Scientist: How does a nanobody grip a patch of greasy and aromatic side chains with charges around its rim? That is the problem posed by this putative pterin-4-alpha-carbinolamine dehydratase from Pseudomonadota.

The target is: MSPVLAGADRAAALASLSGWVERDDGSSLFREFVFRDFAEAFAFMTQVALAAERLEHHPDWTNRWNRVEITLSTHESGGLTERDIALAHEIDRAAL

The starting nanobody is: QVQLQESGGGLVQPGGSLRLSCAASGSSISGLLLGWYRQAPGKQRELVAAITSDGLTAYADSVKGRFTISRDNAKNTVYLQMNSLKPEDTAVYYCTAIDQSEQKAYWGQGTQVTVSS

This is the structural model for those sequences.
């Protein structure tokens, strides 16, 4: 079970991200991605799925046409972990 | 969970047509997002076409007007009709499915399409 980020480590981890919003009293991260069309959204979701498999950590997402909303959390730990941060970085990279 | 198998590739002359099929097994495609990627030698894999679970389609600019993606949920199959083929379309074509409930992507083994005189 990954430890919940706390204190200075949590602050540094969140500072390494941009565009992600804290939710659920700081236990999840949320970001919406908007693409030119469904083809780009499909390609993005494919890349996110591959990253999630590689990291063994999966997001929650919803997709509507060119829009993908992503929520990251580590439910078994009860707060944000390094796994959420690592996946957030991979998701941001997939969106470029 | 779902397994994908492409067929229909081959050698074709410029201006010709091919229809690729991707048969799914293990589970139904009816709730899945489906797509076709291609990878030419020495190049990165690129998305060619995608289709939503309710049948809306999108295409890469390089194939618009020439390629058509379709799905037949009753046959558990997705298709790519490729018309007006060009040498630049030469690639291995991969069928892809996205299961949104599991946030997983599935890939087929690929089928070679070669467009040459």
């Amino acid at each position: 079970m990954s430890p919940v980020l706390a204190g200075a480590d949590r602050a540094a981890a969140l500072a390494s991200l941009s565009g992600w919003v804290e939710r659920d009293d700081g236990s999840s991260l949320f970001r919406e991605f908007v693409f030119r069309d469904f083809a780009e959204a499909f390609a993005f979701m494919t890349q996110v799925a591959l990253a999630a498999e590689r990291l063994e950590h999966h997001p929650d997402w919803t997709n509507r046409w060119n829009r993908v909303e992503i929520t990251l959390s580590t439910h078994e730990s009860g707060g944000l972990t390094e796994r959420d941060i690592a996946l957030a970085h991979e998701i941001d990279r997939a969106a470029l | 969970q779902v397994q994908l198998q492409e067929s229909g590739g081959g050698l074709v002359q410029p201006g010709g047509s091919l229809r690729l099929s991707c048969a799914a097994s293990g589970s139904s495609i009816s709730g899945l997002l489906l797509g076709w990627y291609r990878q030419a030698p020495g190049k990165q894999r690129e998305l060619v076409a995608a289709i939503t679970s309710d049948g809306l389609t999108a295409y890469a600019d390089s194939v618009k007007g020439r390629f058509t993606i379709s799905r037949d949920n009753a046959k558990n199959t997705v298709y790519l009709q490729m018309n007006s083929l060009k040498p630049e379309d030469t690639a291995v074509y991969y069928c892809t499915a996205i299961d949104q409930s599991e946030q997983k992507a599935y890939w087929g083994q690929g089928t070679q399409v070669t467009v040459s005189s």

Colleague: The structures here are models, so every effect on binding is a prediction. Numbering runs sequentially along each chain, with no antibody scheme. Each swap alters the incumbent, the best nanobody so far, and the residues it meets belong to the target.

Scientist: The binder's Ala105, in CDR3, grazes the target's Thr46 and Ala49. What about tyrosine in its place?

Colleague: That design scores far below the incumbent. The model cannot place it reliably, perhaps because there is no room for a ring against that helix.

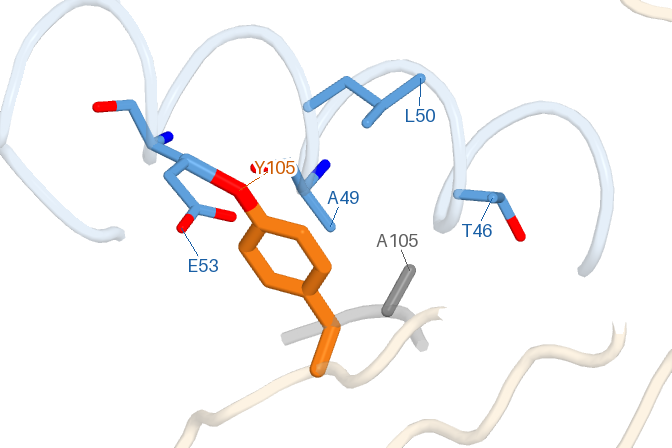
Tyrosine in place of Ala105 near the target's Thr46 and Ala49, with the old side chain gray, the new one orange and target residues blue. Here and below, any dashes link polar atoms that lie close in one sampled model; the text goes by what most predictions agree on, which may be fewer bonds.

Scientist: And threonine in place of Leu33, the CDR1 residue resting on the target's Phe38, Phe42 and Met45?

Colleague: A large predicted loss, with no dependable binding geometry. Threonine is short and branches next to the backbone, which may suit this cluster poorly.

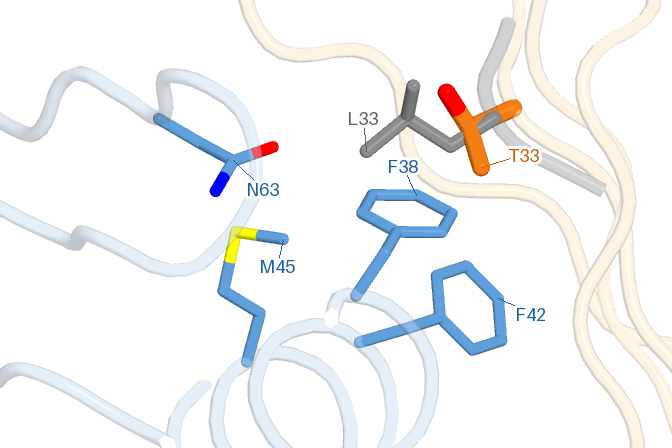
Threonine in place of Leu33, with the target's Phe38, Phe42 and Met45.

Scientist: Ile98 in CDR3 lies against the target's Phe42, Met45 and Trp61. How does tryptophan do there?

Colleague: It makes a much poorer predicted binder, with no settled position on the target. The indole is probably too bulky for that space.

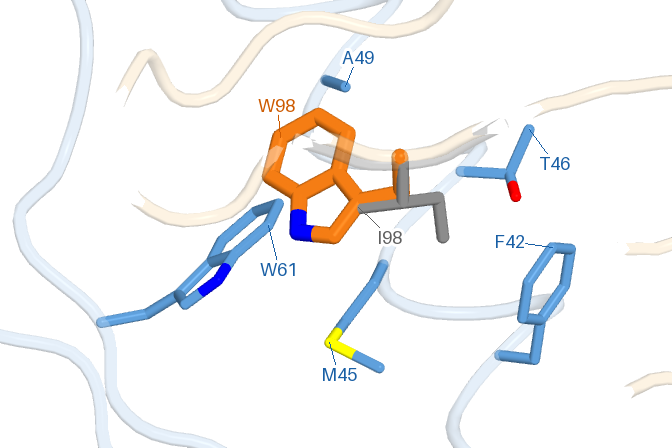
Tryptophan in place of Ile98, overlaid on the earlier pose, with the target's Phe42, Met45 and Trp61.

Scientist: Gln103, also in CDR3, touches the target's Pro59 and Trp61. What happens with aspartate?

Colleague: It is predicted to be harmful. Aspartate hydrogen-bonds to Trp61, including its backbone, but loses Pro59 and sits near the target's Asp60. Repulsion between the two acids may outweigh the new bonds.

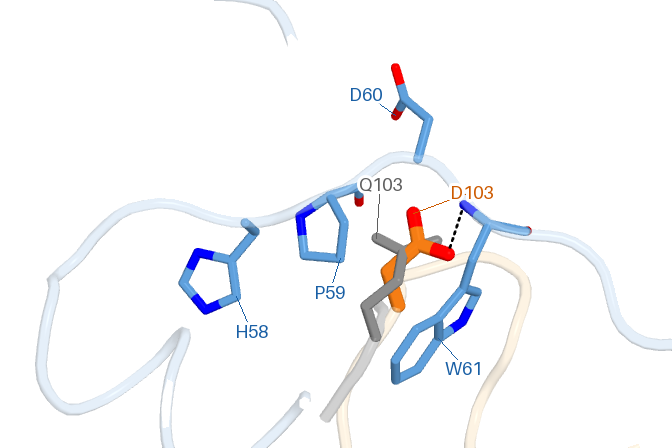
Aspartate in place of Gln103, with the target's Pro59, Asp60 and Trp61.

Scientist: What about tyrosine in place of Leu33, against those phenylalanines and the methionine?

Colleague: It is predicted to be harmless, about level with the incumbent, so leucine stays. Tyrosine keeps all three partners and hydrogen-bonds to the target's Asn63. A flat ring seems to fit, though the added bond brings no evident benefit.

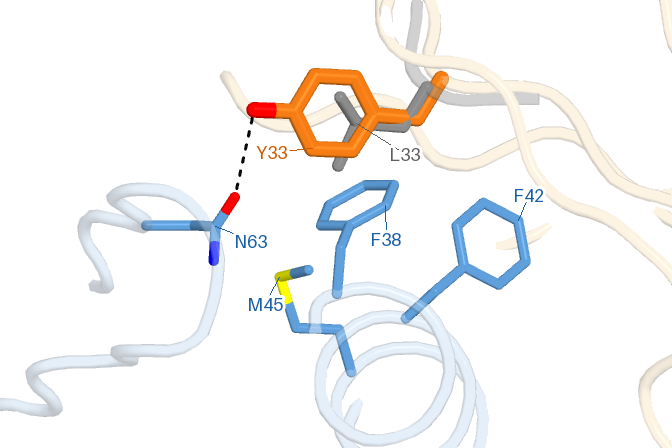
Tyrosine in place of Leu33, with the target's Phe38, Phe42, Met45 and Asn63.

Scientist: And valine in place of Gln103, beside Pro59 and Trp61?

Colleague: That design scores above the incumbent and replaces it. Valine keeps both contacts and adds the target's Ala49 and His58, suggesting that this corner favors a compact nonpolar group. Elsewhere, the binder's Gln100 gains a backbone hydrogen bond to the target's Trp61. The binder's Asp61 forms a salt bridge with the target's Arg36, although the binder's Lys64 also comes near that positive charge.

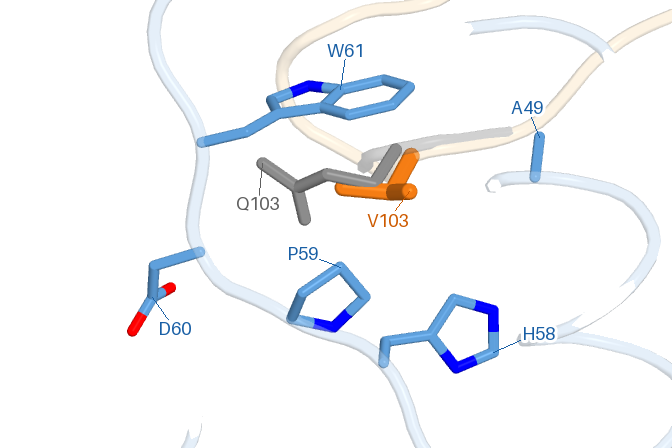
Valine in place of Gln103, with the target's Ala49, His58, Pro59 and Trp61.

Scientist: So Gln100 in CDR3 now has that backbone bond. What does isolecine's hydrocarbon side chain do in its place?

Colleague: It brings a predicted gain and joins Val103 in the incumbent. The bond survives, and isoleucine settles against the target's Met45 and Trp61, while the binder's Ile98 loses touch with Trp61. Covering that greasy surface is the likely benefit.

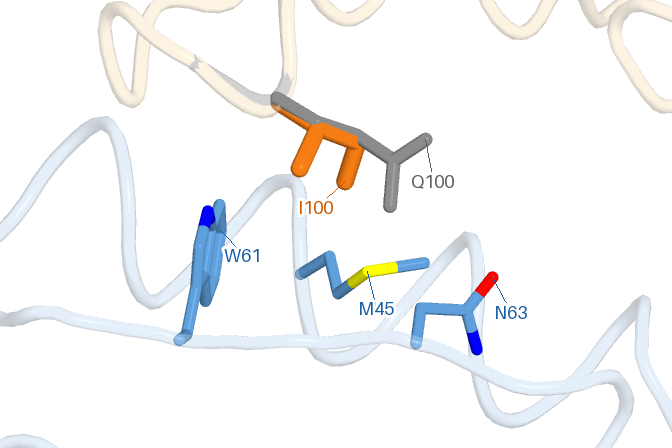
Isoleucine in place of Gln100, with the target's Met45, Trp61 and Asn63.

Scientist: How about aspartate in place of Leu33, at the Phe38, Phe42 and Met45 cluster?

Colleague: It is less likely to bind, by the model. Aspartate still meets both phenylalanines but loses Met45, and the binder's Tyr37 loses its hydrogen bond to the target's Thr46. Burying a charge among nonpolar groups is probably costly.

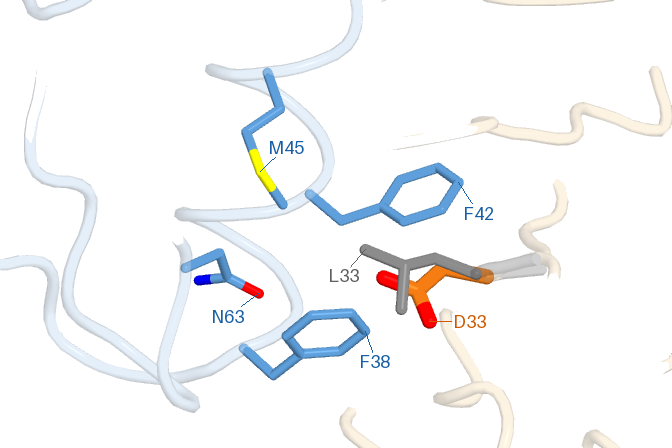
Aspartate in place of Leu33, with the target's Phe38, Phe42 and Met45.

Scientist: The binder's Gly35 only brushes the target's Phe42. What if it becomes serine?

Colleague: The predicted loss is large, and no trustworthy complex emerges. Glycine may leave space that the phenylalanine ring needs.

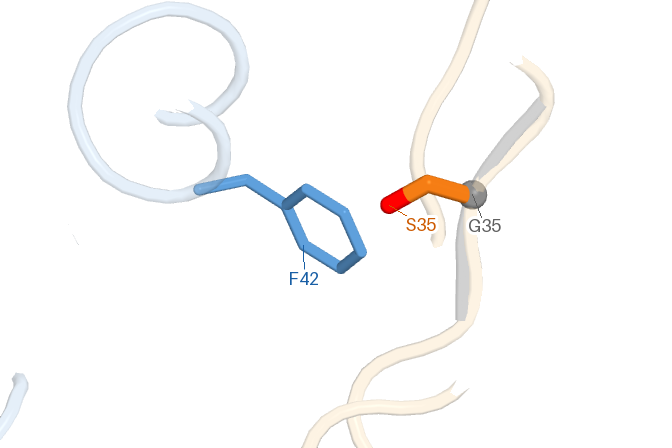
Serine in place of Gly35, overlaid on the earlier pose, with the target's Phe42.

Scientist: Leu56 in CDR2 leans on the target's Trp65. How does tyrosine compare?

Colleague: It scores below the incumbent. Tyrosine still meets Trp65, but the binder's Thr52 no longer does, so the larger ring may disturb their shared fit.

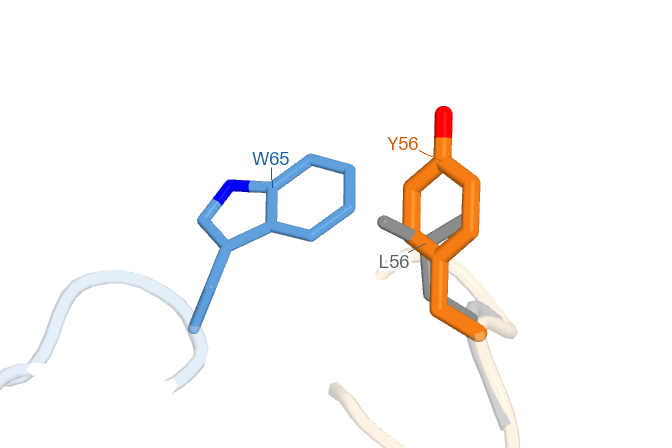
Tyrosine in place of Leu56, with the target's Trp65.

Scientist: Next door, Thr57 makes only glancing contact with Trp65. What about proline?

Colleague: That is a better predicted binder, and it becomes the incumbent. The contacts don't explain why: proline is just as peripheral, and the binder's Ile100 loses the target's Met45. Proline might stiffen CDR2 in a useful shape.

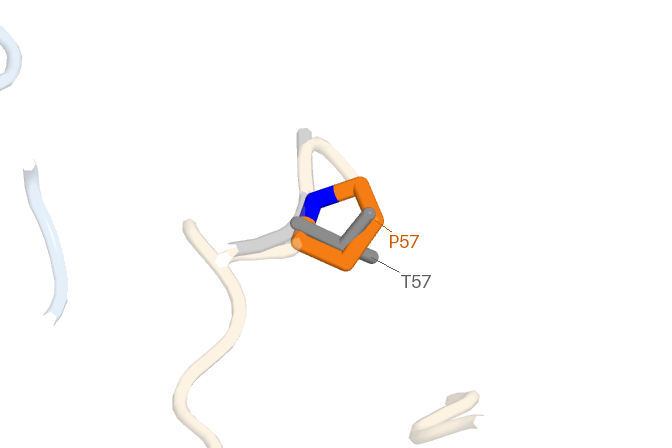
Proline in place of Thr57, with no target residue close enough to be drawn.

Scientist: And serine in place of Ala105, at the edge of Thr46 and Ala49?

Colleague: It is predicted to be very harmful. Serine skims the target's Ala49 and Leu50, and the binder's Thr96 loses the target's Phe42. Taken with the tyrosine result, this suggests little tolerance for extra size or a hydroxyl here.

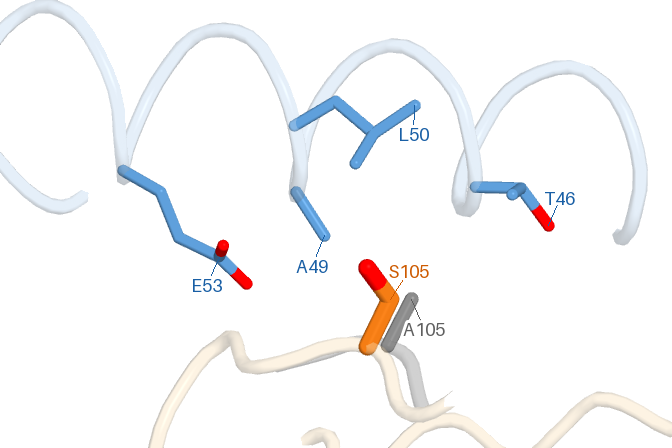
Serine in place of Ala105, with the target's Thr46, Ala49 and Leu50.

Scientist: Thr52 in CDR2 contacts the target's Phe38 and Trp65. What does isoleucine do there?

Colleague: The design falls far below the incumbent in the predictions, and its placement is uncertain. Isoleucine keeps threonine's branching, so the added bulk or the missing hydroxyl may be responsible.

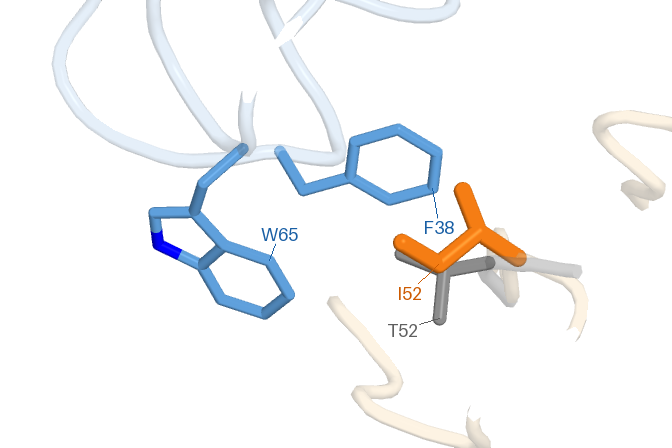
Isoleucine in place of Thr52, overlaid on the earlier pose, with the target's Phe38 and Trp65.

Scientist: What about tryptophan in place of Leu33, facing Phe38, Phe42 and Met45?

Colleague: Another large predicted loss, without a reliable docking arrangement. Since tyrosine is tolerated in an earlier design, the double ring probably exceeds the available room.

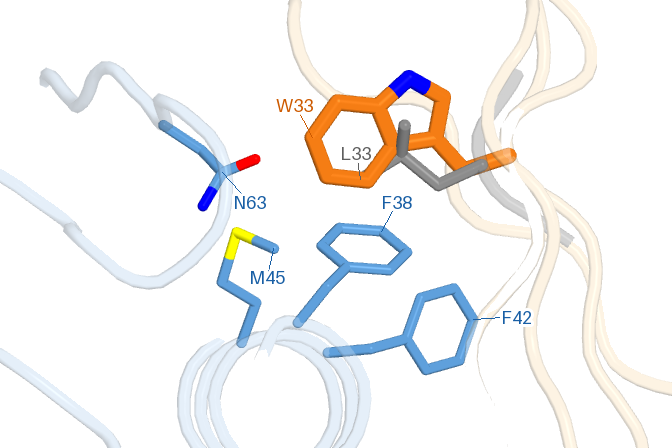
Tryptophan in place of Leu33, with the target's Phe38, Phe42 and Met45.

Scientist: And leucine in place of Thr52, next to Phe38 and Trp65?

Colleague: By the model, it is far less likely to bind, and it finds no convincing orientation. Both larger hydrocarbons fare badly, so the position seems to need threonine's size, its polarity, or both.

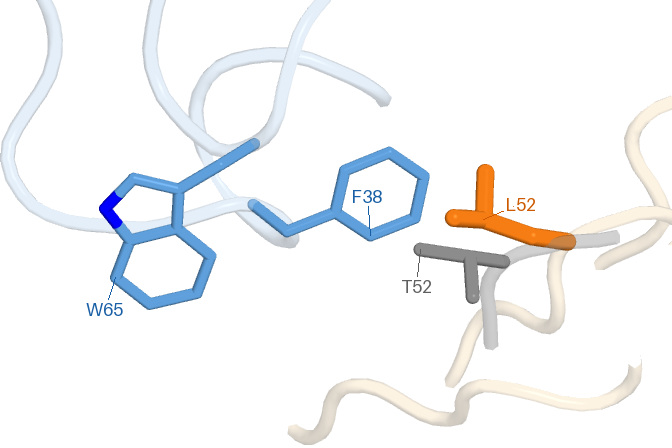
Leucine in place of Thr52, with the target's Phe38 and Trp65.

Scientist: Ala50 in CDR2 nestles against the target's Phe38 and Phe42. How does serine fare?

Colleague: It scores far below the incumbent. The nanobody docks differently, with serine touching and hydrogen-bonding to the target's Arg93. A hydroxyl is probably unwelcome against the two rings at the original site.

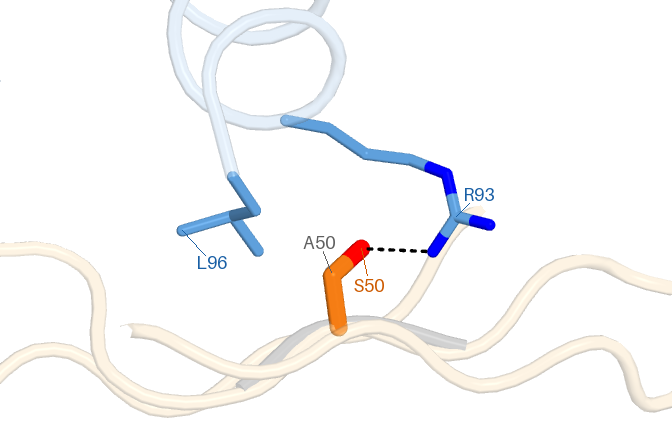
Serine in place of Ala50, with the old binder overlaid on the new pose and the target's Arg93 and Leu96.

Scientist: Which design comes out best overall?

Colleague: The one carrying Pro57, Ile100 and Val103. It is a far better predicted binder than the start, with a confidently modelled interface.

Its sequence is: QVQLQESGGGLVQPGGSLRLSCAASGSSISGLLLGWYRQAPGKQRELVAAITSDGLPAYADSVKGRFTISRDNAKNTVYLQMNSLKPEDTAVYYCTAIDISEVKAYWGQGTQVTVSS

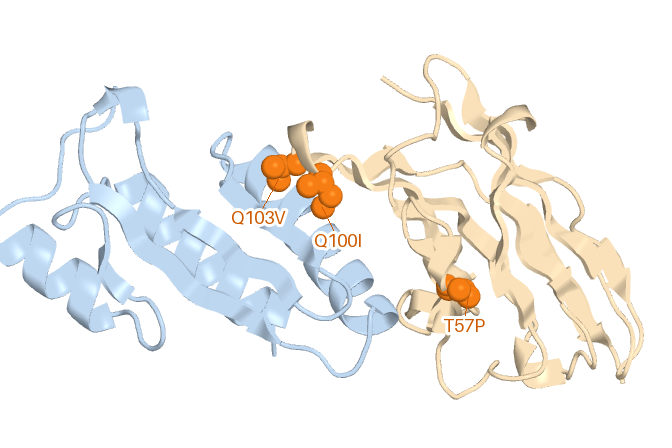
The final complex, with the target pale blue, the binder pale orange and the side chains that differ from the start as orange spheres.

Scientist: What does this target want from a binder?

Colleague: The predictions favor closely fitted, mostly nonpolar cover for the target's Phe38, Phe42 and Met45, supplied by the binder's Leu33, Leu47, Ala50 and Ile98, with tyrosine tolerated at 33. Around the target's Trp61, they favor aliphatic side chains at binder positions 100 and 103. Near the target's Trp65, they favor the binder's Thr52 and Leu56, with proline at 57. Polar links persist from the binder's Tyr37 to the target's Thr46 and from the binder's Asp61 to the target's Arg36, though no swap tests them.

The predictions also favor keeping the binder's Gly35, Ala50 and Ala105 small and free of hydroxyls. They argue against tryptophan at binder positions 33 and 98, threonine or aspartate at 33, larger hydrocarbons at 52, tyrosine at 56, and an acid at 103 beside the target's Asp60.